Engineer: The target is a bacterial carrier domain-containing protein: MIFEKLLTVFREVFLDEDLQIDGSTTAQDIPGWDSFVHVTLMVKVEETFGVQFDDDEIGGLADVGELQQLIAGKLG

The starting nanobody, numbered sequentially along its chain, is: QVQLVESGGGLVQAGGSLRLSCAASGFTFSEYRKAWYRQAPGKEREWVAAISGSSGSTRYADSVKGRFTISRDNAKNTVYLQMNSLKPEDTAVYYCNVRESTLFSPGDDYWGQGTQVTVSA

Co-folded model of the target and the binder:
């Protein structure tokens, strides 16, 4: 559930309906990931899941798998 | 120079267990994300498990959750993959990966040579 919604968000933000991600994915793995895309992605994630992130929570994330765990933790 | 060396692969019957090791030389990887990937013949390399550097948090691909455990020994510069309840579909070459990058920032990316795991029916 969380991962499927997260995949949809990534595809929308990167404008690529065929984009594949997994728990190991980082910016290094997706062409076109820059500071604009970063901000857009985080806003869309917050909206989609109804959560809020602090800068400290975001800055240390290693990959999409950690992002998924952070979201799960906020949803309780 | 930086090297990652996997070991512990082999032939095992379904339901069996193996423990893979990946030892690093030429750098201290305690702060790096460590991960295992695997590649079966004719398939793309897929992610299996990861462990974060400082926090030590772990995560797993759905296909291995509950069966595989990633761990690390920072004093030995080594990351491990304990594989239990092995299935024939787990047959692959397993690669150790160490990555400096974060979700939002690219960085150094190191790969081992791989170790073969074969699970017979």
């Amino acid at each position: 559930m969380i991962f499927e919604k997260l995949l949809t968000v990534f595809r929308e933000v990167f404008l690529d309906e065929d984009l594949q991600i997994d728990g190991s994915t980082t910016a290094q793995d997706i062409p076109g990931w820059d500071s604009f895309v970063h901000v857009t992605l985080m806003v869309k994630v917050e909206e989609t899941f109804g959560v809020q992130f602090d800068d400290d929570e975001i800055g240390g994330l290693a990959d999409v798998g950690e992002l998924q765990q952070l979201i799960a933790g906020k949803l309780g | 120079q930086v090297q990652l060396v996997e070991s512990g692969g082999g032939l095992v019957q379904a339901g069996g267990s193996l423990r893979l090791s990946c030892a690093a030389s030429g750098f201290t990887f305690s702060e790096y994300r460590k991960a295992w990937y695997r590649q079966a013949p004719g398939k793309e390399r897929e992610w299996v498990a990861a462990i974060s550097g400082s926090s030590g948090s772990t995560r797993y691909a759905d296909s291995v959750k509950g069966r595989f455990t990633i761990s690390r020994d920072n004093a030995k510069n080594t990351v491990y993959l304990q594989m239990n309840s092995l299935k024939p579909e787990d047959t692959a070459v397993y690669y150790c990966n160490v990555r400096e990058s974060t979700l939002f920032s690219p960085g150094d990316d190191y790969w081992g040579q791989g170790t073969q795991v074969t699970v017979s029916a």

How does it sit?

Analyst: Binder CDR3 reaches a hydrophobic patch around target W33 and L61, while CDR1 and CDR2 meet the acidic D63 and E66. Framework Y37 and W47 rest against target S24. Every structure and every gain, loss or tie here is computed rather than measured.

Engineer: Binder R59, in CDR2, forms salt bridges with target D63 and E66, while T102, in CDR3, grazes T26, A27, L61 and A62. Would dropping R59N/T102V mean missing a better binder?

Analyst: No, predicted binding declines, and no reliable pose emerges. Neutral asparagine cannot keep those salt bridges, though either replacement could be responsible.

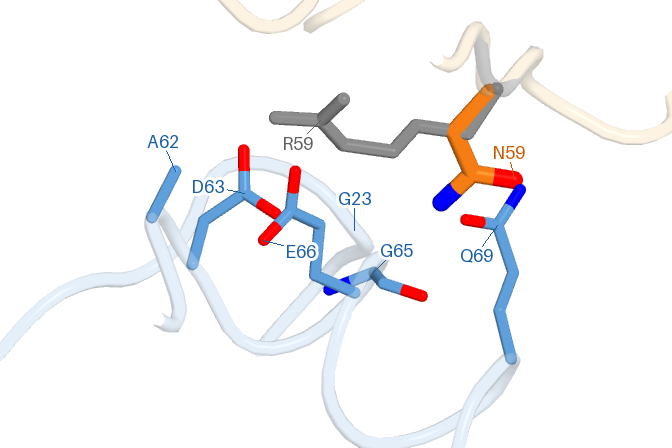
R59N laid onto the earlier pose near target D63 and E66, with the old side chain gray, the new one orange and target residues blue. Here and below, any dashes link polar atoms that lie close in one sampled model; the text counts only contacts that most of the models share.

Engineer: The backbone of neighbouring binder T58 hydrogen-bonds to target Q69. How does T58F/R59N alter recognition?

Analyst: It worsens in the prediction, leaving the pose uncertain. Both candidates lose R59, which suggests its charge matters without isolating it.

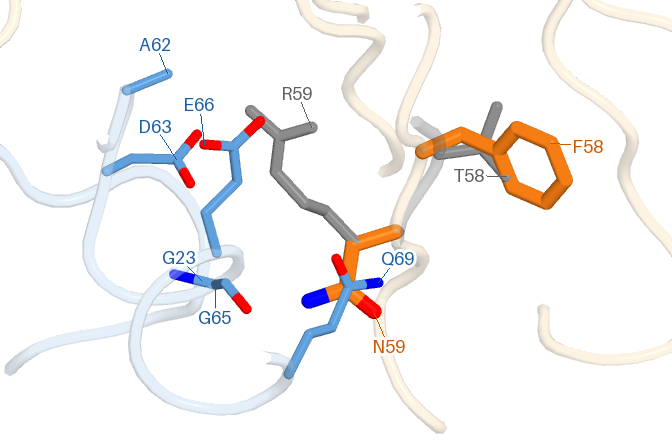
T58F/R59N laid onto the earlier pose near target D63, E66 and Q69.

Engineer: Binder S52, also in CDR2, hydrogen-bonds to target E66. Does S52I reduce binding?

Analyst: Yes, it is predicted to, with no dependable pose. Isoleucine probably leaves that carboxylate facing a bulkier group that cannot donate a hydrogen bond.

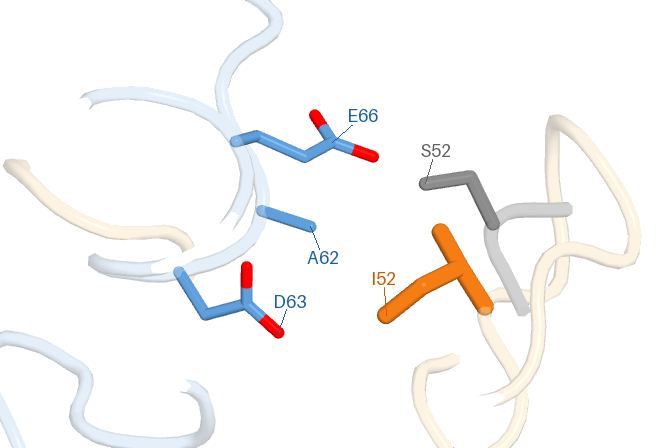
S52I beside target A62, D63 and E66.

Engineer: In CDR3, R99 bonds to target T26 and D29. Binder L103 makes backbone hydrogen bonds with A27, L61 and A62 and nestles against W33 and V64. Should I drop R99L/L103F?

Analyst: Yes, expected binding falls and the placement is unclear. Losing the salt bridge to D29 is a plausible cause, but the replacements aren't separated.

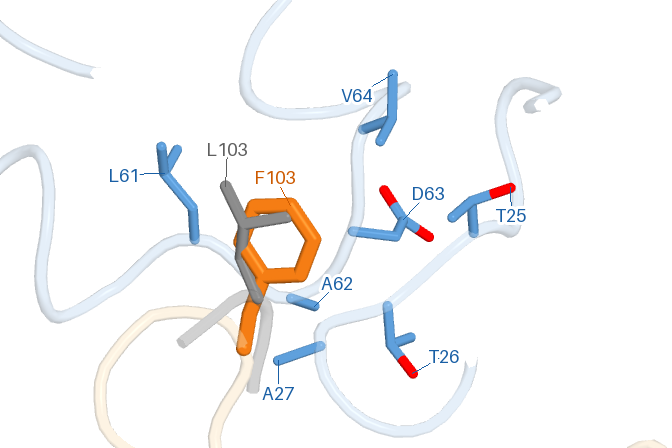
L103F near target A27, L61, A62 and V64.

Engineer: Binder F104 lies against target W33, H38, M42 and I58, and S105 brushes A27. What does F104M/S105L do to recognition?

Analyst: Predicted recognition is about unchanged, so we keep the starting design. M104 retains W33 and H38 and gains D34, but loses M42 and I58; L105 has no lasting contact. A flexible hydrophobic side chain apparently can stand in for the ring.

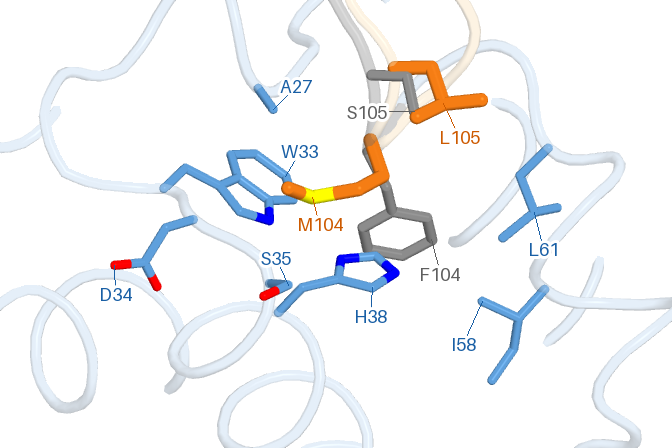
F104M/S105L near target W33, D34 and H38.

Engineer: Binder R33, in CDR1, bonds to the backbone of target S24, touches A62 and pairs with D63. Does R33K, together with T102Y at that lightly touching position, weaken binding?

Analyst: Yes, modelled binding weakens, without a convincing pose. Lysine keeps the charge, so I suspect tyrosine's bulk, though that is unproven.

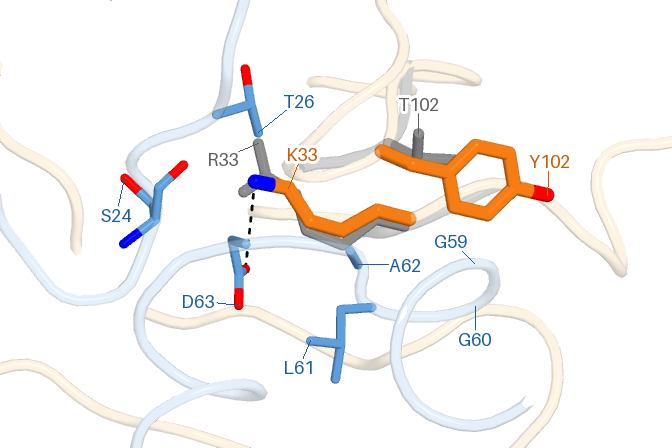
R33K/T102Y near target S24, T26, A62 and D63.

Engineer: R33D/D109I changes that same partner of D63, plus a CDR3 aspartate that skims target Q28. Would I lose anything by dropping it?

Analyst: No, predicted binding falls steeply, and no pose is trustworthy. Aspartate facing D63 would turn attraction into repulsion, although D109I may contribute.

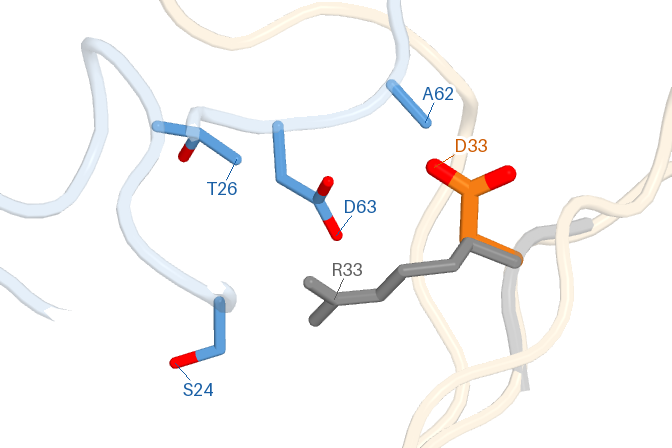
R33D laid onto the earlier pose near target S24 and D63.

Engineer: Binder S55, in CDR2, just reaches target E66, and S101, in CDR3, grazes T26, Q28 and A62. How does S55T/S101L affect recognition?

Analyst: It is computed to worsen, with the pose unresolved. Such faint contacts explain little, but leucine may crowd the loop.

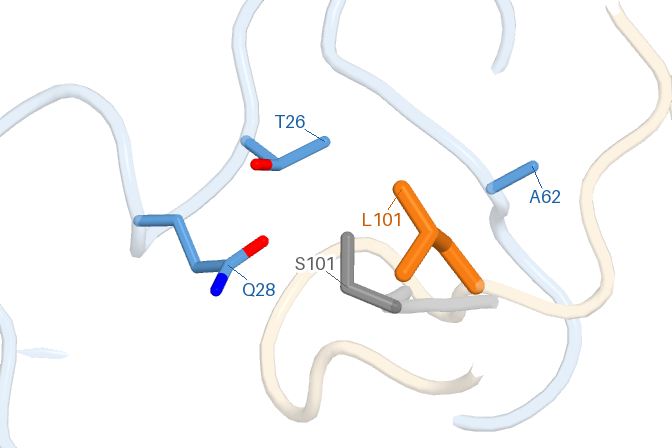
S101L near target T26, Q28 and A62.

Engineer: Does S101Y alone, replacing that same lightly touching serine, reduce binding?

Analyst: Yes, the prediction is weaker and gives no firm pose. This single replacement supports the idea that position 101 has little room.

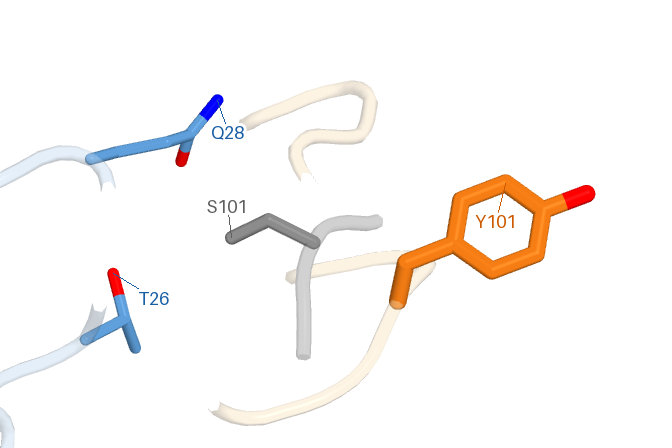
S101Y beside target T26 and Q28.

Engineer: S52R/T102I replaces a hydrogen-bond partner of target E66 and the threonine near L61. Is it worth keeping on the panel?

Analyst: No, binding is expected to decline, and the placement is doubtful. Arginine complements E66 in charge but may be too long here, and T102I could also hurt.

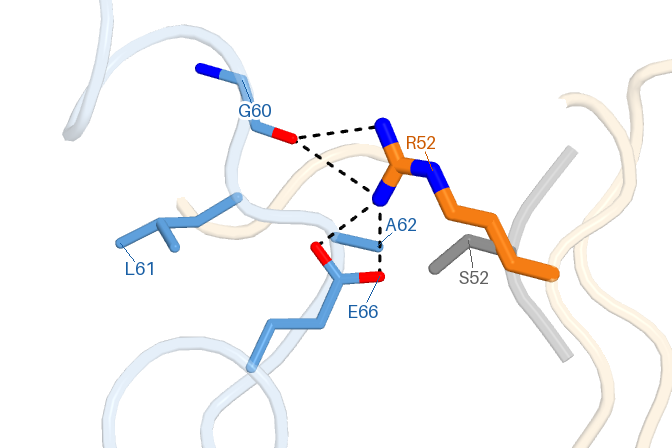
S52R near target L61, A62 and E66.

Engineer: L103F/S105I changes the leucine against target W33 and the serine brushing A27. How does recognition respond?

Analyst: Predicted recognition improves, making this the best design so far. F103 keeps the backbone bonds and adds target H38 and M42, while F104 trades M42 and I58 for D34 and S35. I105 makes no persistent contact but might shape the loop, so neither replacement gets sole credit. The ring's acceptance here casts more suspicion on R99L earlier.

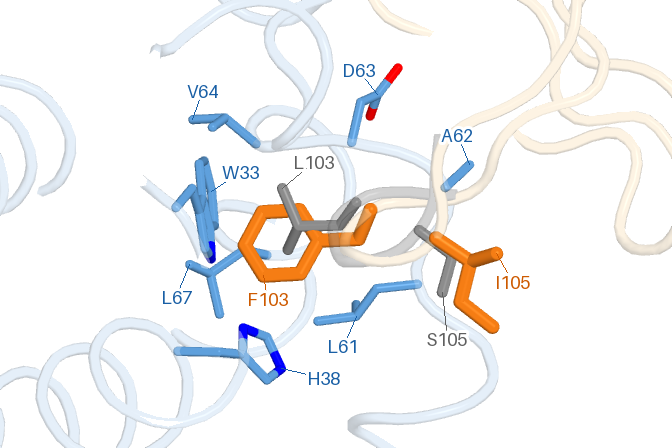
L103F/S105I near target W33, H38, L61 and V64.

Engineer: On that new background, T102 still grazes target L61, and F103 spans the hydrophobic patch. Does T102W/F103L reduce binding?

Analyst: Yes, predicted binding drops, with no credible pose. Leucine fitted originally, so tryptophan is the likelier cause. Each candidate altering T102 has fared worse, though always with a second replacement.

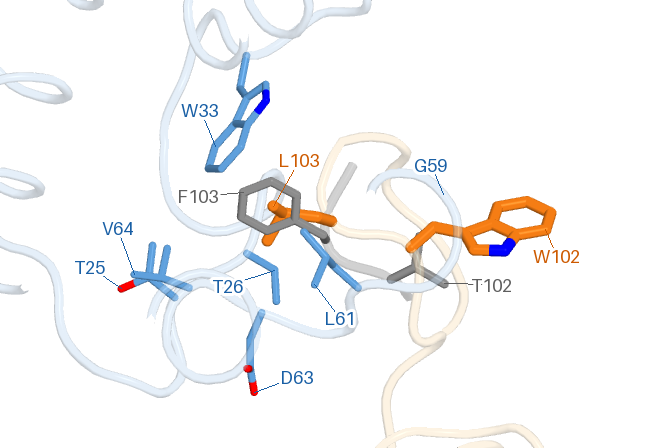
T102W/F103L near target T26, W33, L61 and V64.

Engineer: Binder S101 now hydrogen-bonds to target Q28, and R33 still holds S24 and D63. Would dropping R33K/S101G mean missing a better binder?

Analyst: Yes, it is predicted to bind better and becomes the best design so far. K33 keeps both interactions and adds another hydrogen bond to S24. G101 gives up Q28 but may let the loop turn more easily. Either could drive the gain.

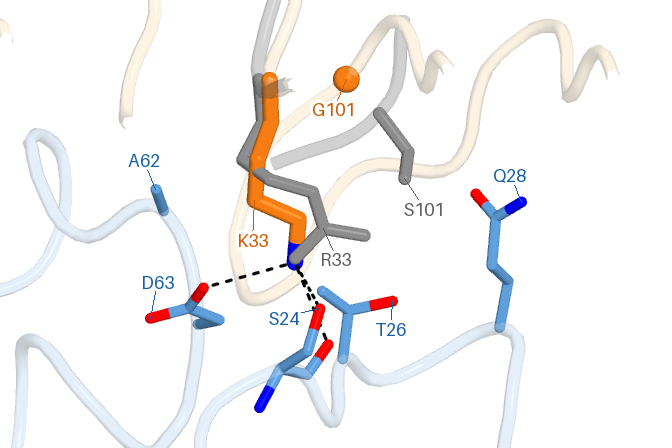
R33K/S101G near target S24, Q28 and D63.

Engineer: Binder F103 touches target W33, H38, M42 and L67, among others. How does F103L alone alter recognition?

Analyst: Modelled recognition improves, so this is now the best design so far. L103 keeps the backbone bonds and its packing with W33, L61, D63 and V64, but loses H38, M42 and L67. The contacts don't explain the gain; leucine may simply fit this version of the loop with less strain.

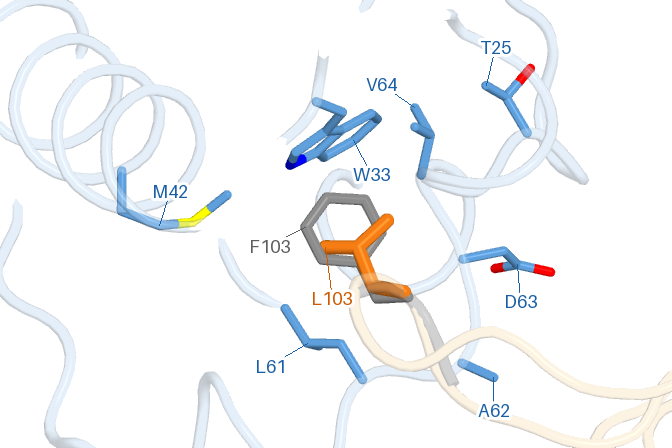
F103L near target W33, M42, L61 and V64.

Engineer: L103P/I105T replaces that backbone-bonded leucine and an isoleucine skimming target Q28. Does it reduce binding?

Analyst: Yes, sharply in the prediction, leaving no reliable pose. Proline lacks a backbone NH and restricts the loop, probably disrupting the bonding to target A27, L61 and A62. I105T may add to the loss.

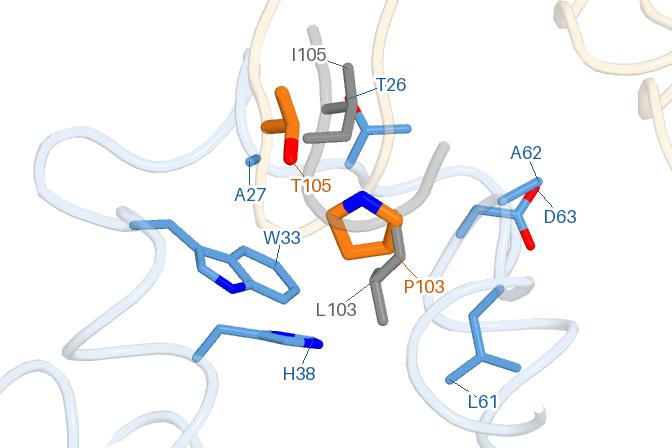
L103P/I105T near target A27, W33, L61 and A62.

Engineer: Binder R59 still bridges target D63 and E66 and rests on G65. Should I drop R59F?

Analyst: Yes, predicted binding is far worse, and the pose is uncertain. This isolates position 59: a ring can pack but cannot balance those carboxylates, consistent with both asparagine candidates.

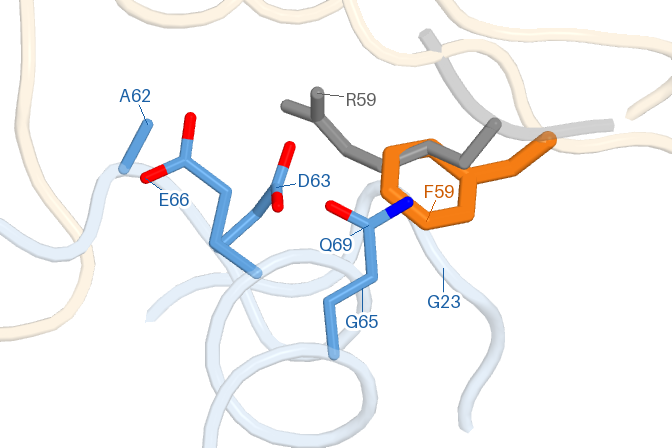
R59F near target D63, G65 and E66.

Engineer: Which design comes out best overall?

Analyst: The one carrying R33K/S101G/S105I, with leucine restored at 103. Its modelled interface is confident, and it is predicted to bind far better than the start. Its sequence is: QVQLVESGGGLVQAGGSLRLSCAASGFTFSEYKKAWYRQAPGKEREWVAAISGSSGSTRYADSVKGRFTISRDNAKNTVYLQMNSLKPEDTAVYYCNVREGTLFIPGDDYWGQGTQVTVSA

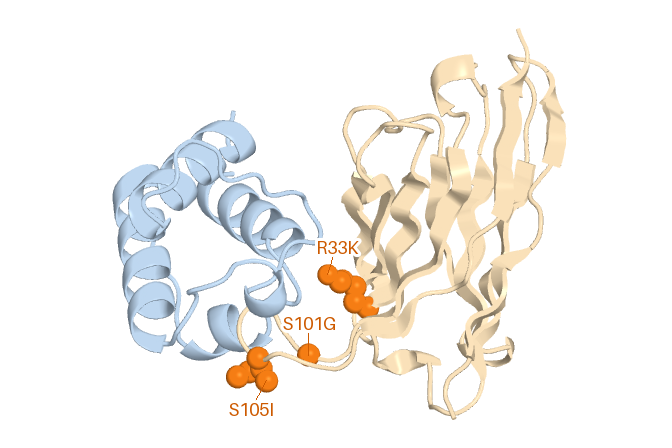
The final complex, with the target pale blue, the binder pale orange and side chains that differ from the start as orange spheres.

Engineer: What does this target want from a binder?

Analyst: The predictions favor positive side chains facing its acidic residues: binder K33 at D63, R59 at D63 and E66, and R99 at D29. Small hydroxyl side chains at binder 52 and 57 suit E66, while framework Y37 and W47 support the contact around S24.

The patch around target W33 favors hydrophobic residues at binder 103 and 104, with the backbone of 103 free to hydrogen-bond. Leucine beats phenylalanine at 103 in the final loop, alongside glycine at 101, threonine at 102 and isoleucine at 105.

The clearest things to avoid are losing the charge at 59, isoleucine at 52 and a large ring at 101. Paired replacements also argue against an acid at 33, leucine at 99, added bulk at 102 and proline at 103.